Designing a minibinder for SpoVG

The target is the DNA-binding protein SpoVG from Fibrobacter.

Target sequence: MSESIAELKKELERATRMAAMIHAIGEKAVELQSENELLRKRLAELGDRKETKPAESPAAESHSTEWDCLAVTSVQVYPFKEGPSLGHIKGLATIVLNDQIQIRGLRVMDGENGLFVAYPTDPFFKGESFRSIFNPLTRQLRDHIENCVLEKYNQSMEA

Starting binder sequence: SSELRREFIRSFMRFYDFVMLTGDEEAKEFLEEILEEAIEVADEDFKRGLRDLLEIVRPILRQ

Predicted starting complex, target first:
Amino acid sequence: MSESIAELKKELERATRMAAMIHAIGEKAVELQSENELLRKRLAELGDRKETKPAESPAAESHSTEWDCLAVTSVQVYPFKEGPSLGHIKGLATIVLNDQIQIRGLRVMDGENGLFVAYPTDPFFKGESFRSIFNPLTRQLRDHIENCVLEKYNQSMEA
Amino acid sequence: SSELRREFIRSFMRFYDFVMLTGDEEAKEFLEEILEEAIEVADEDFKRGLRDLLEIVRPILRQ
Repeated sequence: MSESIAELKKELERATRMAAMIHAIGEKAVELQSENELLRKRLAELGDRKETKPAESPAAESHSTEWDCLAVTSVQVYPFKEGPSLGHIKGLATIVLNDQIQIRGLRVMDGENGLFVAYPTDPFFKGESFRSIFNPLTRQLRDHIENCVLEKYNQSMEA
Repeated sequence: SSELRREFIRSFMRFYDFVMLTGDEEAKEFLEEILEEAIEVADEDFKRGLRDLLEIVRPILRQ
């Protein structure tokens, strides 16, 4: 009984300190967001150009059809070795599309239906749900990215 | 508790997204410091996972 009480006290202290850290992260985010907004306002004031007319873009002559088929051309996965204690997050990943677009901050997640890839969130979004800052708009691209990342993740776990 | 662990990881990853989006040097330092503090506080099981997280994140933050 006394050993259980001592363990409960230790767990309560850890929880209190963890809650304080969660609060500190939230407060820091608000602080930095406020500074960023102030800096953006000052930059706009200093760089304010009264362009009377935006430059009209000429009609696009042609676009490369290569842009119609996005493909993963590079994958790097950073798996967590002792990941079970981190919950559902199993690793981080970076991809490159068509050797031209790099997307960092992808997460390998362990969901109810197996592993999947989650995208970075908008840290400034204040709605009740999260909003991704990168979002494949077609199922084909989403599936392609996921297959490439998870294949690399599985290979890294087998080595 | 396990709910607090998940909440910490969620908060950490949201702030990580801010760091990666902005490149803010003060935010990078804060993120590394809070993770080091969490490692100090955590029980042994969570501590091992947090060390993994730090080992991966630290080189990225220092680029």

All structures and binding outcomes here are computed predictions, not measurements.

1. What is the verdict on F18Y/D24S/I56T? In the starting binder, the first parent, F18 rests on target L32, P123 and F124, D24 grazes target L32, and I56 meets target Y78 and F80. Result: Neutral, with predicted binding about unchanged, so the parent stays. Y18 adds a hydrogen bond to target N36, S24 has no lasting contact, and T56 keeps the same partners, suggesting that position 56 does not need isoleucine.

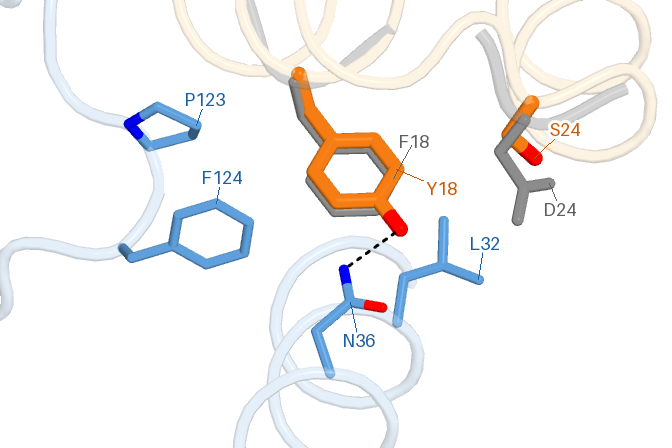
F18Y/D24S near target L32, N36, P123 and F124, with old side chains gray, new ones orange and target residues blue. Throughout, dashed lines are the polar contacts of just the one model drawn; a bond that most other predictions lack is treated as absent in the text.

2. How does D17P/F18M/E37R compare with the parent? Binder D17 forms a salt bridge with target R107 and hydrogen-bonds to T121. F18 meets target L32, P123 and F124, and E37 lies against target M21. Result: It probably underperforms by far. The binder shifts, P17 loses the polar bonds, M18 trades target L32 for A19, and R37 pairs with target E3 and E11. Proline may also distort the first helix.

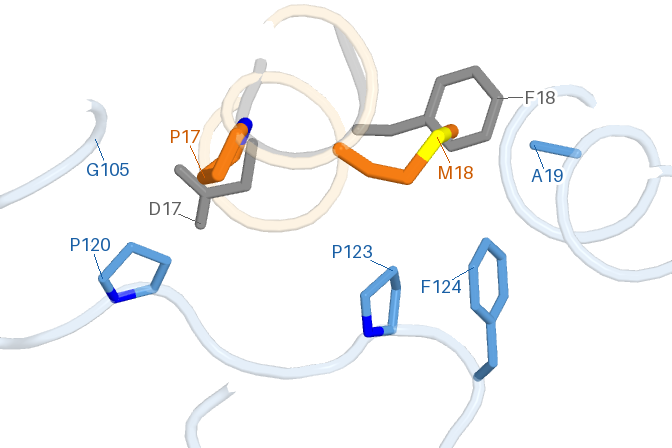
D17P/F18M near target A19, P120, P123 and F124, with the parent overlaid on the new pose.

3. How should E7Q/F8A/M13N rank against the parent? Binder E7 touches target I22, F8 sits against target M18, I22 and I25, and M13 meets target I89 and R107. Result: Below it in predicted binding. The binder moves, Q7 and A8 touch only target I22, and N13 hydrogen-bonds to target R107. Lost hydrophobic packing plausibly outweighs the polar gain.

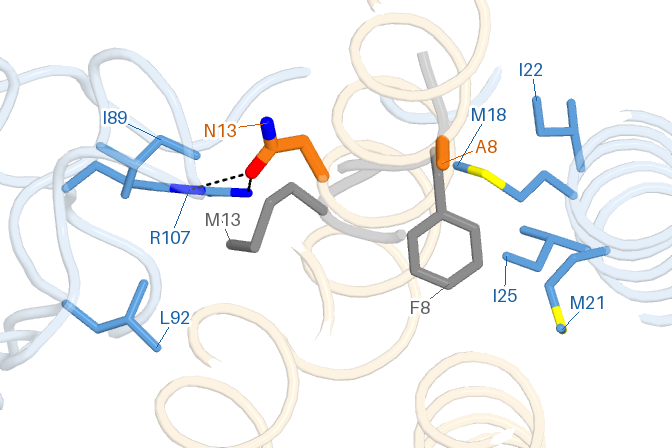
F8A/M13N near target M18, I22, I25, I89 and R107.

4. True or false: would D45E/D52H favor binding? In the binder's third helix, the D45 backbone hydrogen-bonds to target S85, while D52 lies against target F80 and bonds to the backbone of K81 and E82. Result: False; it is predicted to disfavor binding. E45 keeps its bond, but H52 loses target E82. A carboxylate may suit these backbone amides better than histidine does.

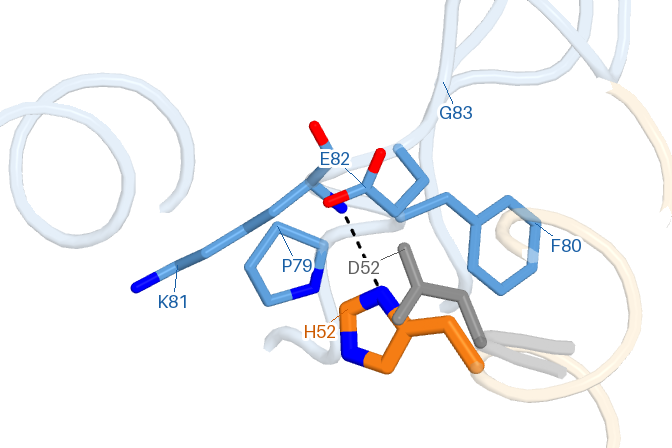
D52H beside target F80, K81 and E82.

5. Does F12M/R14Q outperform the parent? Binder F12 brushes target I25, and binder R14 hydrogen-bonds to the backbone of target F125. Result: No, it is predicted to underperform. M12 remains a marginal contact, while Q14 gives up the bond and rests on target F130. Either that lost bond or the missing aromatic ring could be responsible.

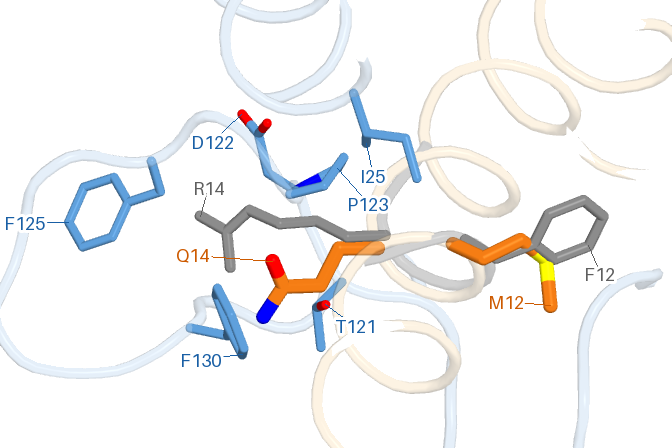
F12M/R14Q near target I25, F125 and F130.

6. Is F46V/R48H expected to increase affinity? Binder F46 leans on target M18 and S85, and R48 forms a salt bridge with target E82. Result: No; a decrease is expected. V46 only skims target S85, and H48 touches target E82 without the salt bridge. Reduced bulk and lost charge may both contribute.

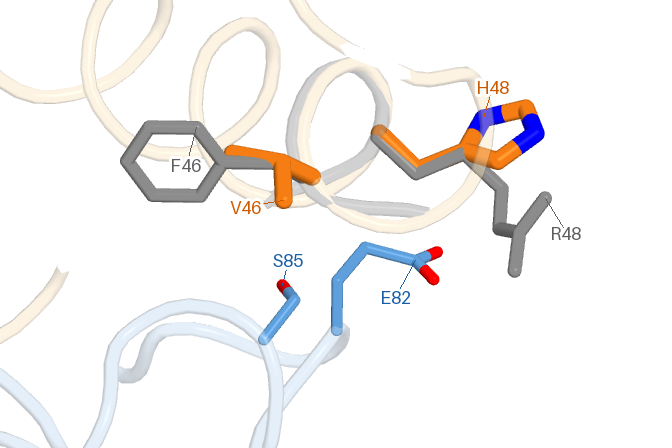
F46V/R48H near target E82 and S85, with the parent overlaid on the new pose.

7. What is the verdict on F15Q/D52F? Binder F15 nestles against target I25, K28, A29 and L32, and D52 bonds to the target backbone at K81 and E82. Result: Unfavorable, with far weaker predicted binding. The binder cannot be placed reliably, so its new contacts are unknown. Glutamine likely suits the mostly nonpolar patch poorly, and a phenyl ring cannot replace aspartate's hydrogen bonds.

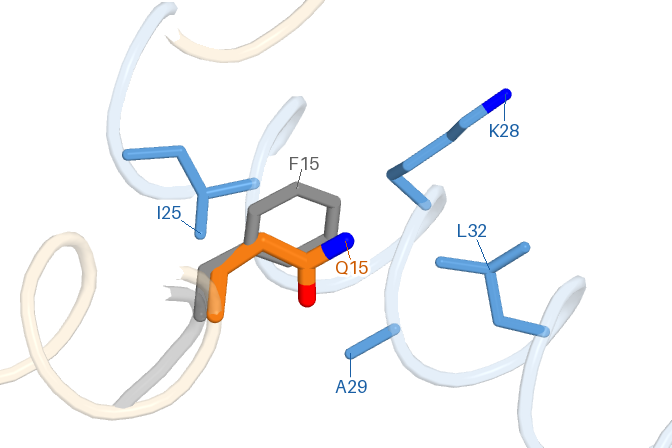
F15Q with target I25, K28, A29 and L32.

8. How does D17A/A27I compare with the parent? Binder D17 bonds to target R107 and T121 and rests on P120, while A27 hardly reaches target L32. Result: It probably underperforms. I27 gains packing against target K28 and L32, but A17 merely touches target G105 and P120. As with proline, losing aspartate's polar bonds is a likely cost, though neither variant isolates it.

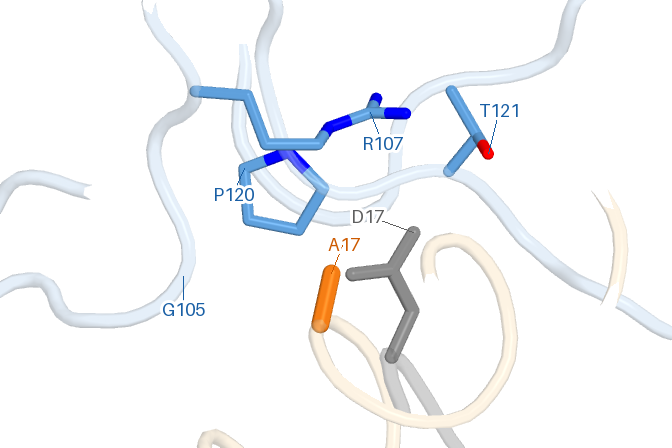
D17A among target G105, R107, P120 and T121.

9. Where should R14Q/A38N/E55L rank? Binder R14 bonds to the backbone of target F125, A38 touches target M21, and E55 has no stable target contact. Result: About level with the parent in predicted binding, and it is not kept. Q14 grazes target F130, N38 retains target M21, and L55 stays clear. The lost bond appears dispensable here, which casts suspicion on F12M in variant 5, although the accompanying changes might compensate.

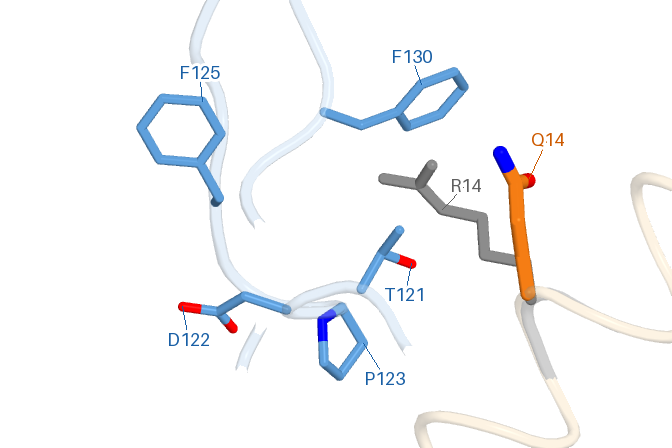
R14Q near target P123, F125 and F130.

10. True or false: would S1Y/S11G/E26V favor binding? Binder S1 has no regular partner, and S11 meets target I25. E26 forms a salt bridge with target K28, near the target's acidic E31 and E35. Result: False; predicted binding is far weaker. Y1 reaches target E11, R14 and A15, but G11 and V26 scarcely touch their former partners. The lost salt bridge and a helix loosened by glycine are plausible causes.

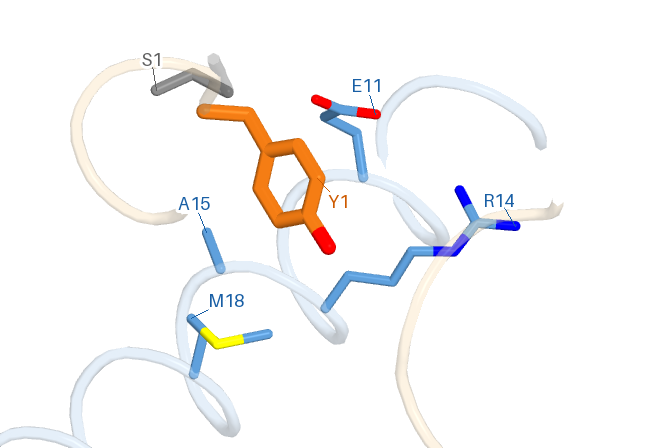
S1Y near target E11, R14, A15 and M18.

11. Does I9L/D52E outperform the parent? Binder I9 skims target L86 and I89, and D52 bonds to the target backbone at K81 and E82. Result: No, they are predicted to perform alike, and the parent stays. L9 settles on target L86. E52 preserves the backbone bonds despite the like charge of target E82, suggesting that either acidic side chain can serve.

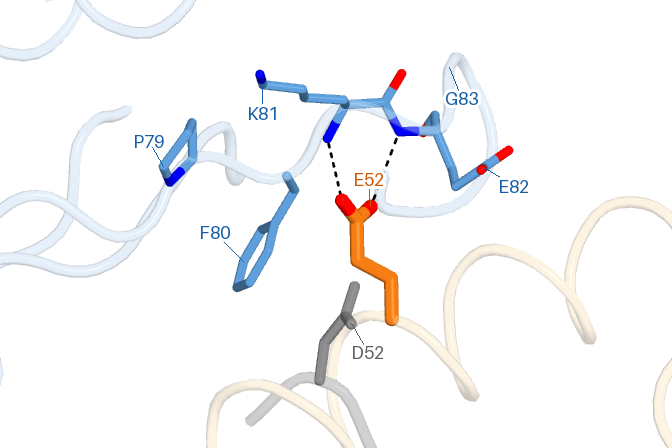
D52E beside target F80, K81 and E82.

12. Is F18Y/D52E/I56A expected to increase affinity? Binder F18 meets target L32, P123 and F124, D52 holds the target's F80 to E82 stretch, and I56 touches target Y78 and F80. Result: Yes, an increase is expected, and this variant becomes the parent. Y18 keeps target P123 and F124, E52 keeps the backbone bonds, and A56 touches only target Y78. Binder P59 and I60 now also reach Y78, and binder Y16 meets target L92. Alanine may let the third helix settle closer, but the gain could require the combination.

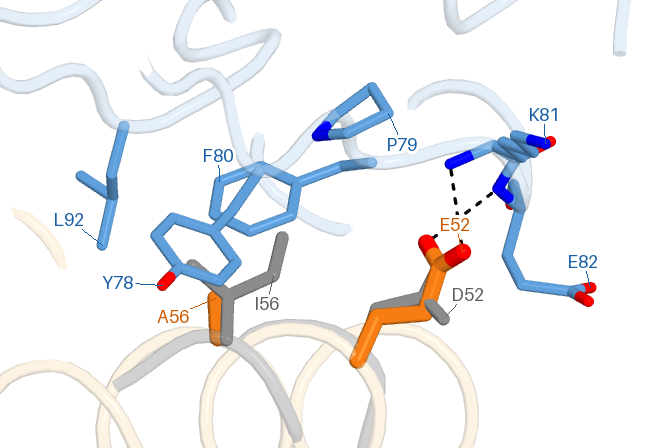
D52E/I56A near target Y78, F80, K81, E82 and L92, with the parent overlaid on the new pose.

13. What is the verdict on D45N/L61F? In the parent, D45 lightly touches target S85, and L61 has no persistent target contact. Result: Favorable: predicted binding improves, and both changes are carried forward. N45 still only brushes target S85, and F61 finds no lasting partner, so the contacts do not explain the gain.

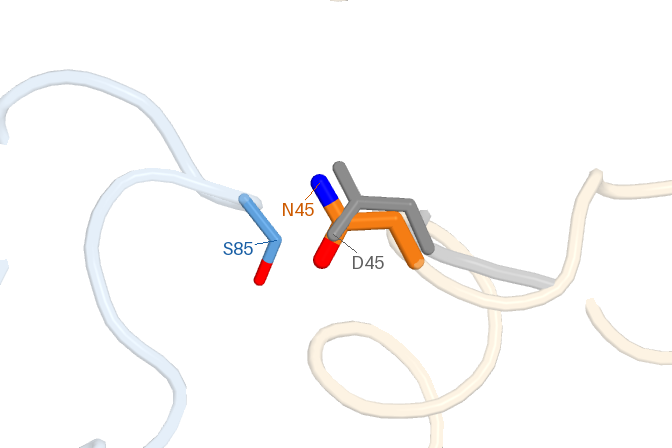
D45N near target S85, with the parent overlaid on the new pose.

14. How does L4H/F12N/E52Y compare with the parent? Binder L4 now rests on target L8 and L12, F12 meets target M18, and E52 bonds to the target backbone at K81 and E82. Result: It probably underperforms by a wide margin. No dependable binding arrangement emerges. Removing hydrophobic contacts and the carboxylate together probably weakens separate parts of the interface.

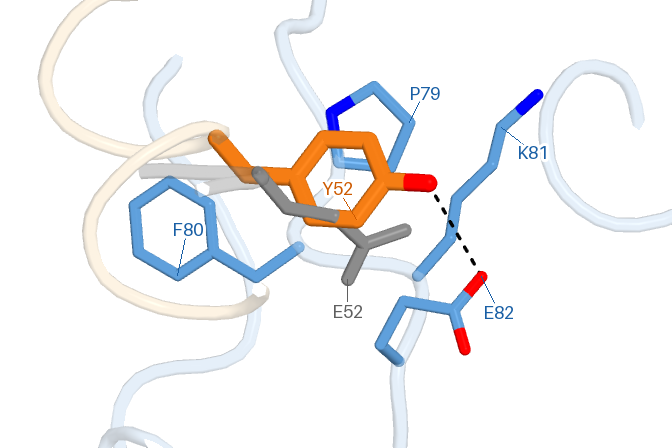
E52Y with target P79, F80, K81 and E82.

15. How should I9S/L53R rank against the parent? Binder I9 grazes target L86 and I89, and L53 lies against target F80. Result: Below it in predicted binding. The binder repositions, with S9 bonding to the backbone of target L86 and R53 touching target F80 and L86. Polar side chains may fit this nonpolar surface poorly despite the new contacts.

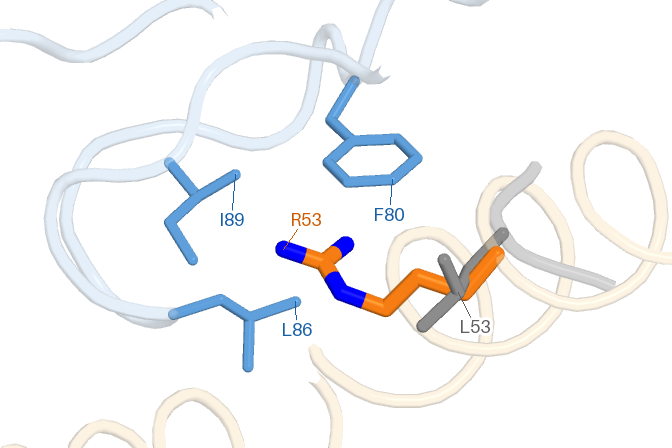
L53R near target F80, L86 and I89, with the parent overlaid on the new pose.

16. True or false: would R14M/D43L favor binding? Binder R14 touches target I22 and bonds to the backbone of target P123, near the target's positive K126. Binder D43, in a loop, sits near the target's negative E7. Result: False; predicted binding is far weaker. The binder's placement becomes too uncertain to assign contacts. Any relief of repulsion may be outweighed by the lost hydrogen bond or a disturbed loop.

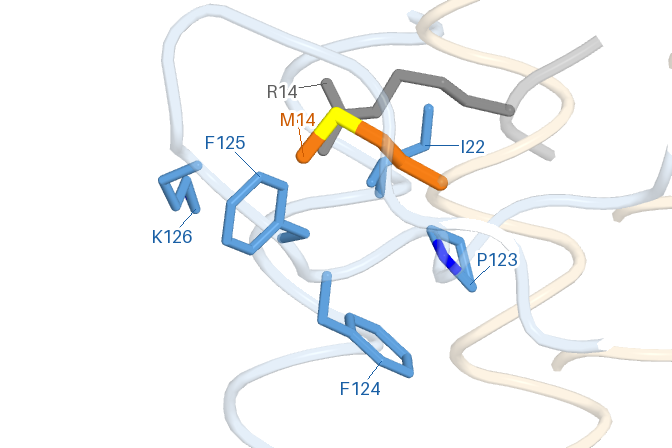
R14M near target I22, P123 and K126, with the variant overlaid on the parent's pose.

The best design is variant 13, which carries F18Y/D45N/D52E/I56A/L61F. It is predicted to bind far better than the start, with a confidently modelled interface.

Final binder sequence: SSELRREFIRSFMRFYDYVMLTGDEEAKEFLEEILEEAIEVADENFKRGLRELLEAVRPIFRQ

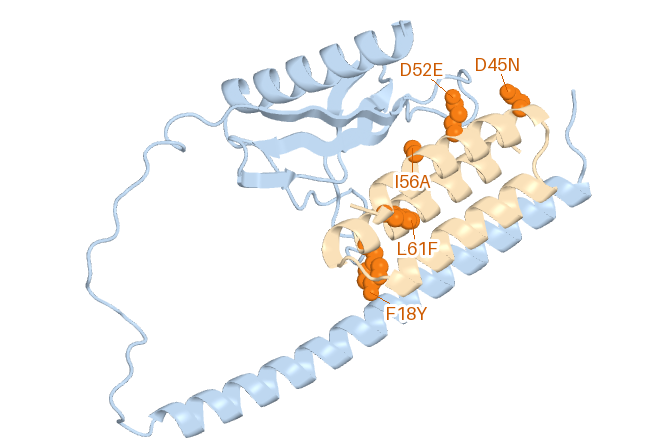
The final complex, with the target pale blue, the binder pale orange and side chains that differ from the start as orange spheres.

What does this target want from a binder? Every variant combines changes, so preferences at single positions are inferences. The predictions favor hydrophobic binder residues L4, F8, F12, F15, F30 and I34 along the target helix spanning L8 to I25. They also favor aspartate at binder position 17 for target R107 and T121, and an aromatic ring at 18 for target P123 and F124.

In the binder's third helix, they favor arginine at 48 for target E82, an acidic side chain at 52 for the target's K81 and E82 backbone, and leucine at 53 for target F80. Alanine at 56 fits alongside P59 and I60 against target Y78. Binder N45 and F61 are favored as a pair, for unclear reasons.

The predictions disfavor variants that shrink the large hydrophobic contacts on the target helix or make them polar, put a ring at 52, break salt bridges, or place proline or glycine in the first helix. Adding contacts or removing nearby like charges does not by itself ensure better predicted binding.